Interviewer: A loop tyrosine on Immunity protein 50, from Paenibacillaceae, meets the aromatic side chains of an 80-residue minibinder.

The target is: MIKTPELYELEYLFECEAEFIDEGIPWQYTTVSFKIARGNLRAEFDLKEASNCGQIRLYLEEEEINKFYIENILNLTIKRINDLESLVIEFDKENFVIPLELQTKPTIKIRWGTSLDLQR

The starting binder is: SLTAEELADLIYERMPWFGEFLAYEATGDDDLDLPPPTESQFRDIMADFLDPVREQGIEFSDDVKQAAIDILTEEFRRLQ

Computed backbone of the complex, before any changes:
Amino acid sequence: MIKTPELYELEYLFECEAEFIDEGIPWQYTTVSFKIARGNLRAEFDLKEASNCGQIRLYLEEEEINKFYIENILNLTIKRINDLESLVIEFDKENFVIPLELQTKPTIKIRWGTSLDLQR
Amino acid sequence: SLTAEELADLIYERMPWFGEFLAYEATGDDDLDLPPPTESQFRDIMADFLDPVREQGIEFSDDVKQAAIDILTEEFRRLQ
Repeated sequence: MIKTPELYELEYLFECEAEFIDEGIPWQYTTVSFKIARGNLRAEFDLKEASNCGQIRLYLEEEEINKFYIENILNLTIKRINDLESLVIEFDKENFVIPLELQTKPTIKIRWGTSLDLQR
Repeated sequence: SLTAEELADLIYERMPWFGEFLAYEATGDDDLDLPPPTESQFRDIMADFLDPVREQGIEFSDDVKQAAIDILTEEFRRLQ
């Protein structure tokens, strides 16, 4: 059970209406999708809230250039610093990854990676 | 007191969409290229389903809860 912003907040962040895969199931128990395009670059975020998982895909000129399947989501937050707006996905710390940041404004950027505690 | 089978049946009765949800979860989503959850993930989802039922005042032991999850997990496995 993850902490998620209200759908309308995610809709503002992605500048689109949420898309539901199956409207016969409550949205938390199916997949909800958000899409944003900037020029030739398009990002798509698919969320399965009940499963604590999702994915982010990037398309350049409609060719898929990146796909991240993500699991063990702890929470989602929206970060606003100056003119930058981003979705921040935090994971259970036992997964040894840094938070995933998908910036949607003013341009699309993704920052993600592993985090190993090598300090002794 | 409810048996595990009665508790599992109650889920289907109270959530008319549960069968559709279960079928979707068991197969994943080919259009979005999303895999089905693992059995461990599915069991966690079922636990989150059953906790609110207990909060609604329906009494069942933790043993009955786990046995009901076993029943639902077997159906999830069958649908794959």

Designer: Every structure and change in binding here is a prediction, not a measurement. Mutations are always on the binder, and each variant builds on the incumbent, the best design so far.

Interviewer: What does F21L+L34F+Q41H do to binding strength?

Designer: F21, in helix 2, rests on target I25 and Y29; loop residue L34 on target T31, K48, Q55 and Y69; Q41, in helix 3, grazes target E71. Predicted strength drops sharply. No reliable pose emerges, so the blame cannot be divided.

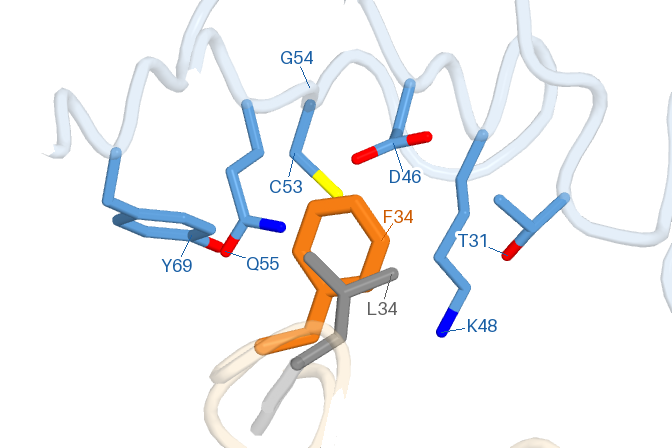
L34F, old side chain gray and new orange, with target residues including K48, Q55 and Y69 in blue. Dashes in these pictures mark polar contacts in a single prediction; the text follows the consensus of the predictions, so the two can differ.

Interviewer: Does E20R+L32N hurt binding?

Designer: E20, in helix 2, lies on target I25, near the like-charged D22. Loop residue L32 touches target I21, T31, D46 and Q55. The pair is predicted to help and becomes the incumbent. R20 forms a salt bridge with target D22, while N32 trades target I21 and T31 for a hydrogen bond to R57. Turning repulsion into attraction probably contributes.

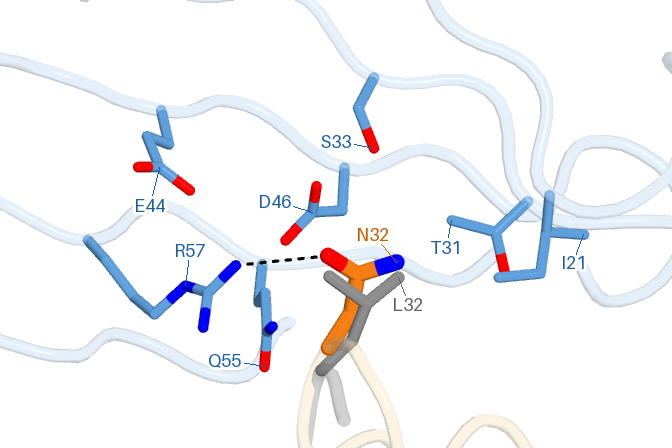
L32N beside target D46, Q55 and R57.

Interviewer: How does L34G+P52Y affect recognition?

Designer: L34 contacts target K48, Q55 and Y69; P52, in helix 3, has no lasting partner. Modelled recognition improves, and both mutations stay. G34 and Y52 only brush the target, but the pose shifts, bringing binder D30 against target T31 and K48. Glycine may let the loop resettle.

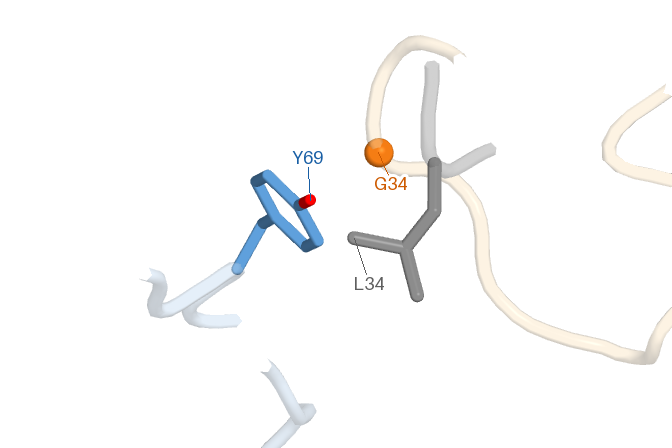
L34G near target Y69, with the old binder laid onto the new pose.

Interviewer: What is the impact of D33Y+I45Y?

Designer: Loop residue D33 pairs with target K67; I45, in helix 3, leans on target S51. Computed binding strength decreases. Y45 hydrogen-bonds to that serine's backbone, but Y33 moves to target T31 and K48, which binder D30 loses. The missing salt bridge is a plausible cost.

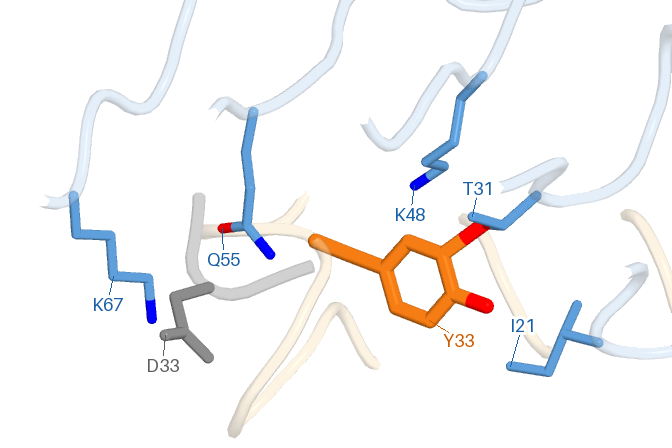
D33Y with target T31, K48 and K67.

Interviewer: Before I order R20T+F49V, does it hurt?

Designer: R20 engages target D22, G24 and I25; F49, in helix 3, sits against target Y29. Yes, predicted binding suffers badly, with no dependable pose. Both replacements may be too short, and threonine lacks the charge.

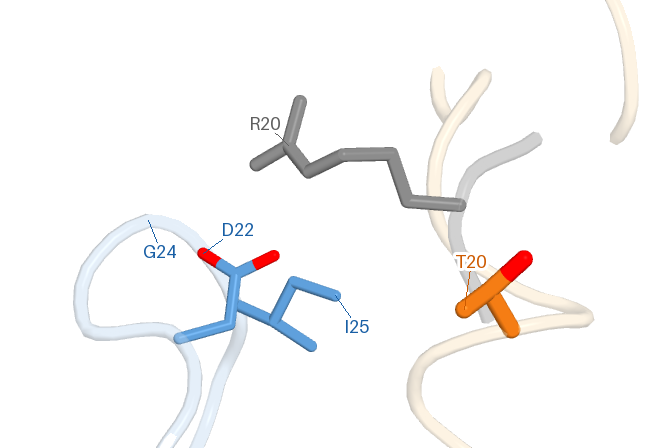
R20T laid onto the earlier pose, near target D22, G24 and I25.

Interviewer: And recognition with R20L+Y52F?

Designer: R20 has those same partners, while Y52 skims target Y29. Modelled recognition suffers greatly, and the pose is uncertain. Losing arginine's salt bridge seems a likelier cause than losing a peripheral hydroxyl.

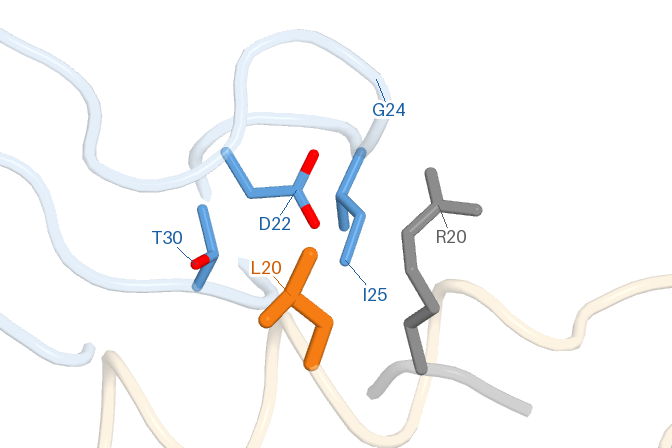
R20L laid onto the earlier pose, near target D22 and I25.

Interviewer: How does Q41D change binding strength?

Designer: Q41 only grazes target E71 and N72. Predicted strength falls steeply, leaving no trustworthy pose. Such light contacts hardly explain that, though aspartate might repel target E71.

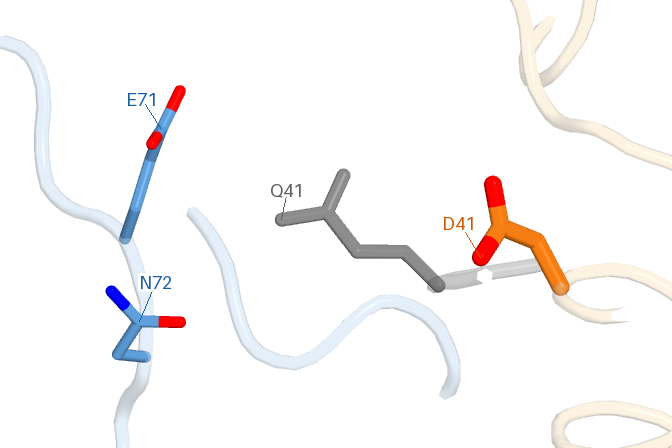
Q41D beside target E71 and N72.

Interviewer: Would N32L harm binding?

Designer: N32 now touches target K48 and Y69. No, restoring leucine is predicted to help, and it is carried forward. It keeps both partners and adds target T31, C53 and G54. In this pose, a nonpolar side chain apparently covers the strand surface better, helped by the room that target glycine leaves.

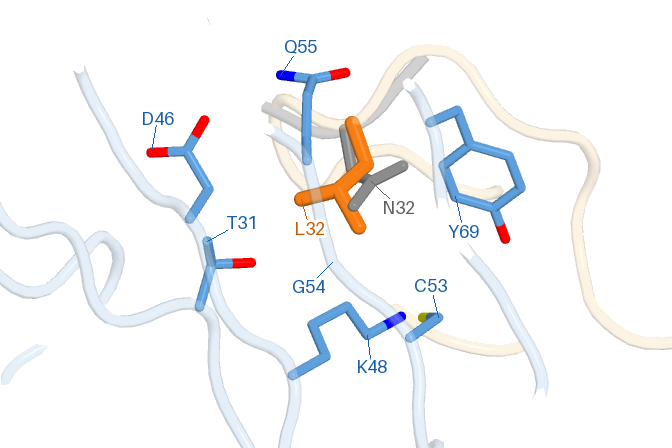
N32L among target T31, K48, C53, G54 and Y69.

Interviewer: I wonder how Y24M+L32P+F49I affects recognition.

Designer: Y24, in helix 2, hydrogen-bonds to target D22 and touches I25; L32 covers the strands; F49 meets target Y29. Computed recognition is far poorer. M24 loses the hydrogen bond and P32 has no stable contact, although I49 still reaches target Y29. Uncovering the strands probably matters.

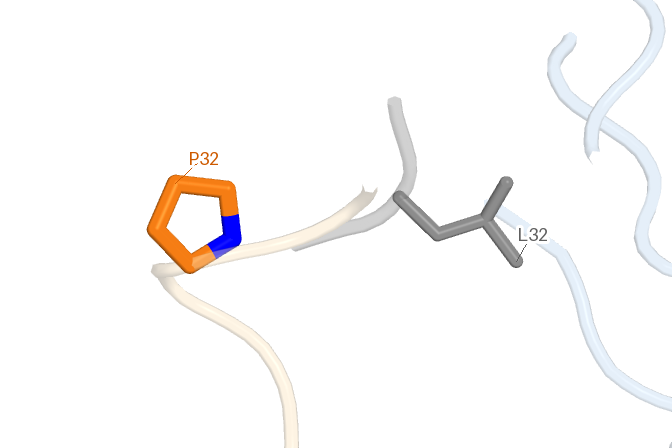
L32P, with the old binder laid onto the new pose.

Interviewer: What happens to binding strength with E25R+D29E+D31G?

Designer: E25, in helix 2, bonds to target K48 and S51. In the loop, D29 brushes target I21, while D31 contacts target I21 and Q55. Expected strength decreases greatly. E29 and G31 make only faint contact. R25 keeps the serine bond but puts positive charge beside target K48, a likely penalty.

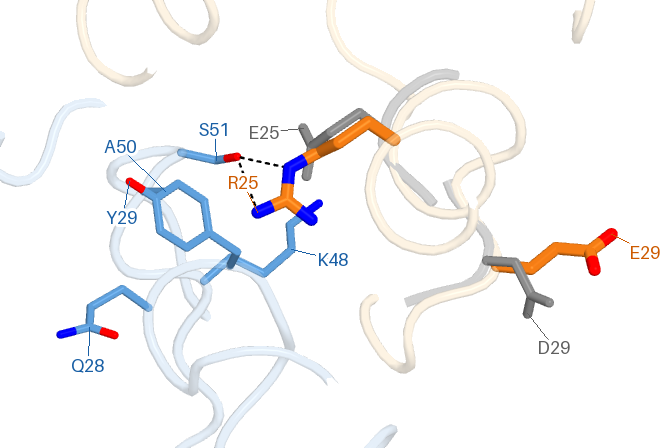
E25R+D29E with target Y29, K48 and S51.

Interviewer: Is E25Q+L72F harmful?

Designer: E25 holds target K48 and S51; L72, in helix 4, has no regular target contact. Yes, predicted binding suffers. F72 gains no partner, and Q25 keeps the hydrogen bond without the salt bridge, again suggesting that the charge matters.

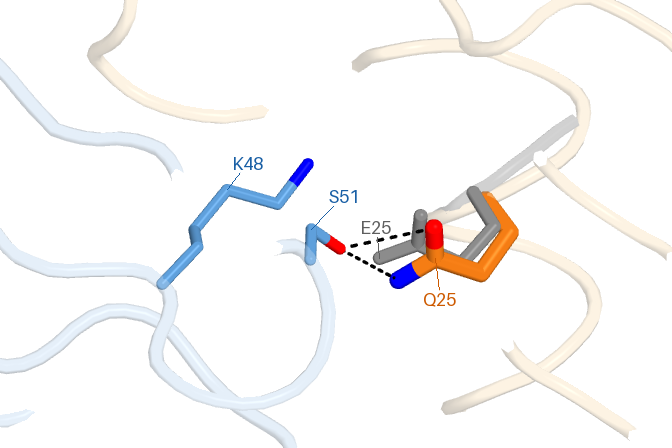
E25Q beside target K48 and S51.

Interviewer: How well does R20P+P35K recognise the target?

Designer: R20 pairs with target D22, and loop residue P35 rests on target Y69. Modelled recognition is much worse, without a credible pose. Proline removes the salt bridge and may distort helix 2, though the lysine could also contribute.

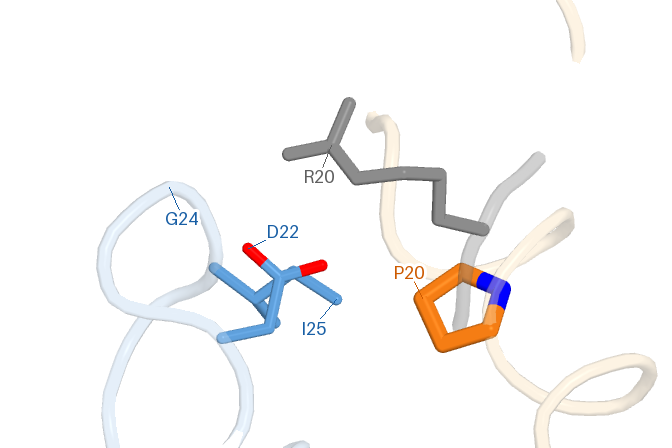
R20P laid onto the earlier pose, near target D22, G24 and I25.

Interviewer: What is the impact of D29G+D31G+A47E?

Designer: D29 grazes target I21; D31 lies against it and bonds through its backbone to target Q55. A47, in helix 3, has no persistent partner. Predicted binding strength increases, making this the incumbent. G31 keeps the backbone bond, G29 still grazes, and E47 stays free. The contacts don't explain the gain, though the acidic loop may repel itself less.

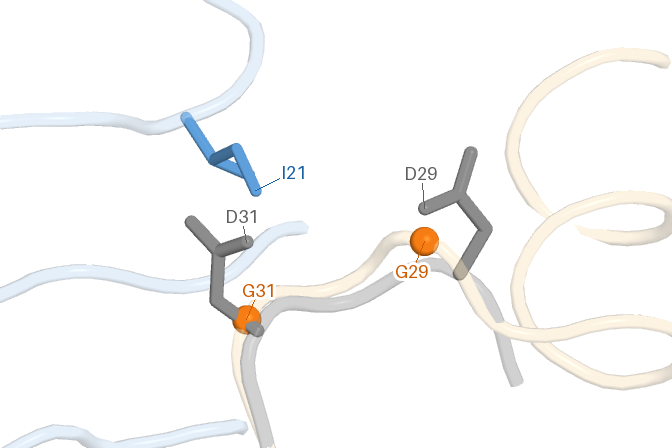
D29G+D31G near target I21.

Interviewer: Before I order D33S+G34K, does it cost anything?

Designer: D33 forms a salt bridge with target K67, and G34 skims target Y69. Yes, computed binding suffers. S33 hydrogen-bonds to target K67 and K34 pairs with target E71, but binder L32 loses target Y69. The new contacts seemingly cannot repay the lost ones.

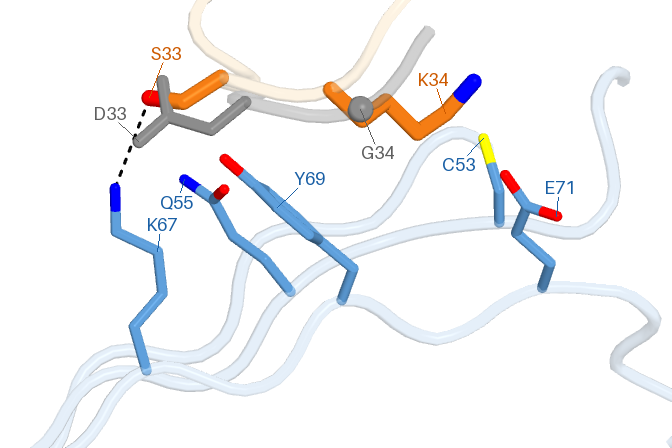
D33S+G34K with target K67, Y69 and E71.

Interviewer: Help me understand recognition with W17S+F21V+Y24R.

Designer: These helix 2 rings cover a target loop: W17 on its I25, P26 and Y29, F21 on its Y29, and Y24 on its D22 and I25. Predicted recognition suffers severely, with no settled pose. Removing so much aromatic surface at once probably undermines the fit.

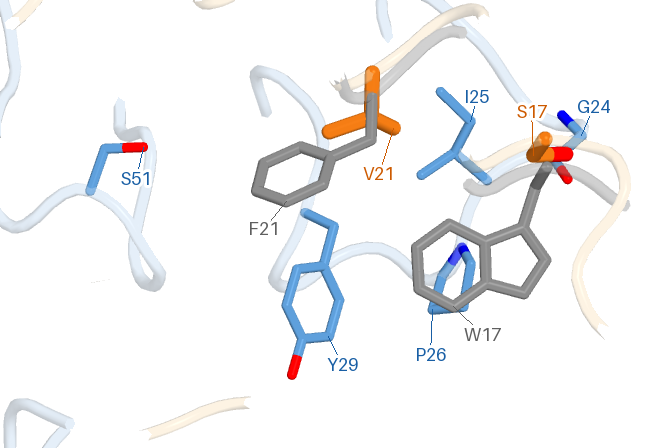
W17S+F21V laid onto the earlier pose, near target I25, P26 and Y29.

Interviewer: What does E25D+D33L do to binding strength?

Designer: E25 and D33 pair with target K48 and K67 respectively. Modelled strength decreases. D25 preserves its salt bridge and hydrogen bond, whereas L33 touches target K67 without complementing its charge. That loss may outweigh the contacts gained elsewhere.

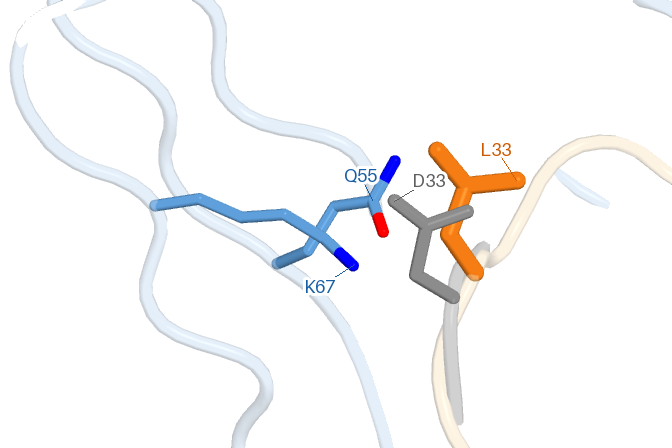
D33L beside target Q55 and K67.

Interviewer: Does F21L+L32Y+F49Y hurt?

Designer: Both phenylalanines meet target Y29, and L32 lies across the strands. Yes, predicted binding suffers heavily. L21 and Y49 still reach that tyrosine, but binder W17 loses it, and Y32 loses target T31 and Y69. Both patches appear sensitive to shape, though no mutation is isolated.

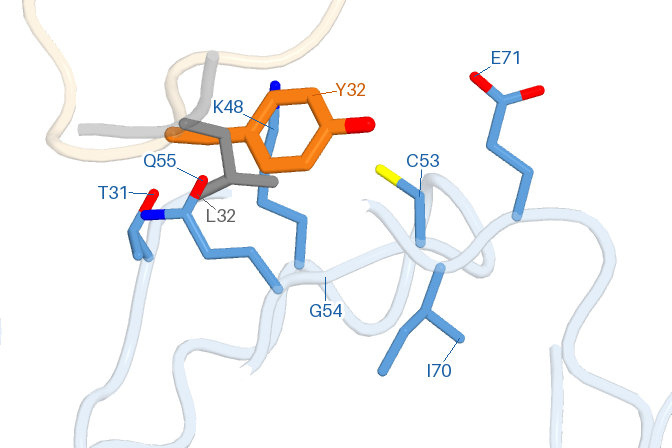
L32Y among target K48, C53, G54 and Q55.

Interviewer: How does R20M affect recognition?

Designer: R20 bonds to target D22 and the G24 backbone while lying on I25. Computed recognition deteriorates sharply, and no pose is convincing. Methionine is long but uncharged, so this lone mutation suggests the incumbent depends on arginine's polar tip.

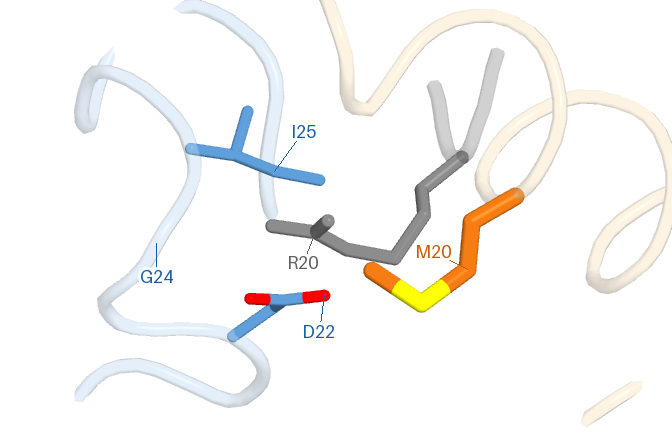
R20M laid onto the earlier pose, near target D22, G24 and I25.

Interviewer: What is the impact of G31Y+D33E+G34P?

Designer: G31's backbone bonds to target Q55, D33 pairs with target K67, and G34 brushes target Y69. Predicted binding strength plunges, with no reliable pose. Charge is preserved, so added bulk or stiffness may keep the loop from fitting.

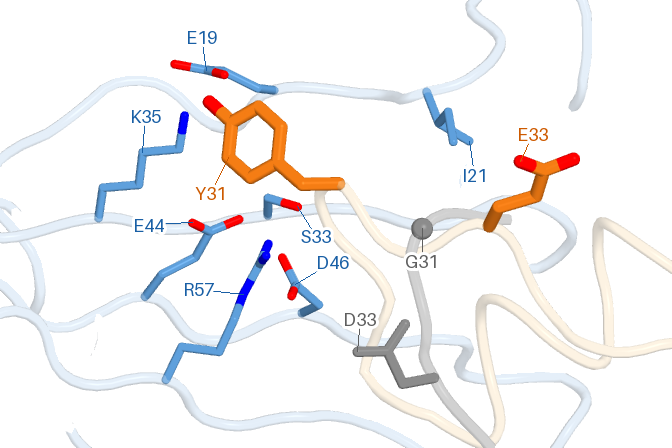
G31Y+D33E laid onto the earlier pose, near target I21, D46 and R57.

Interviewer: Which design ranks best overall?

Designer: The one carrying E20R+D29G+D31G+G34 in place of L34, together with A47E+P52Y, and with leucine restored at position 32. It ranks far above the start, and its predicted interface is confident.

Its sequence is: SLTAEELADLIYERMPWFGRFLAYEATGGDGLDGPPPTESQFRDIMEDFLDYVREQGIEFSDDVKQAAIDILTEEFRRLQ

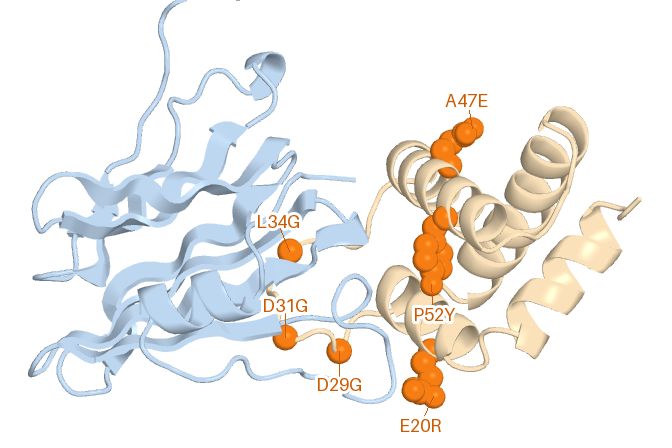
The final complex, target pale blue and binder pale orange, with side chains that differ from the start as orange spheres.

Interviewer: So what does this target want from a binder?

Designer: The predictions favor two nonpolar patches. Binder W17, F21, Y24 and F49 lay aromatic rings around target I25 and Y29, although they are only ever mutated in combinations. Binder L32 covers the strands around target C53 and G54, with binder P35 resting on target Y69.

Around those patches, they favor matched charges: arginine at binder position 20 for target D22, an acid at 25 for target K48, and aspartate at 33 for target K67. Glycines at 29, 31 and 34 accompany improvements, without individual credit.

They disfavor replacing R20, placing aspartate at 41 near target E71, stripping the aromatic face, and loading positions 31 to 34 with proline or bulky rings.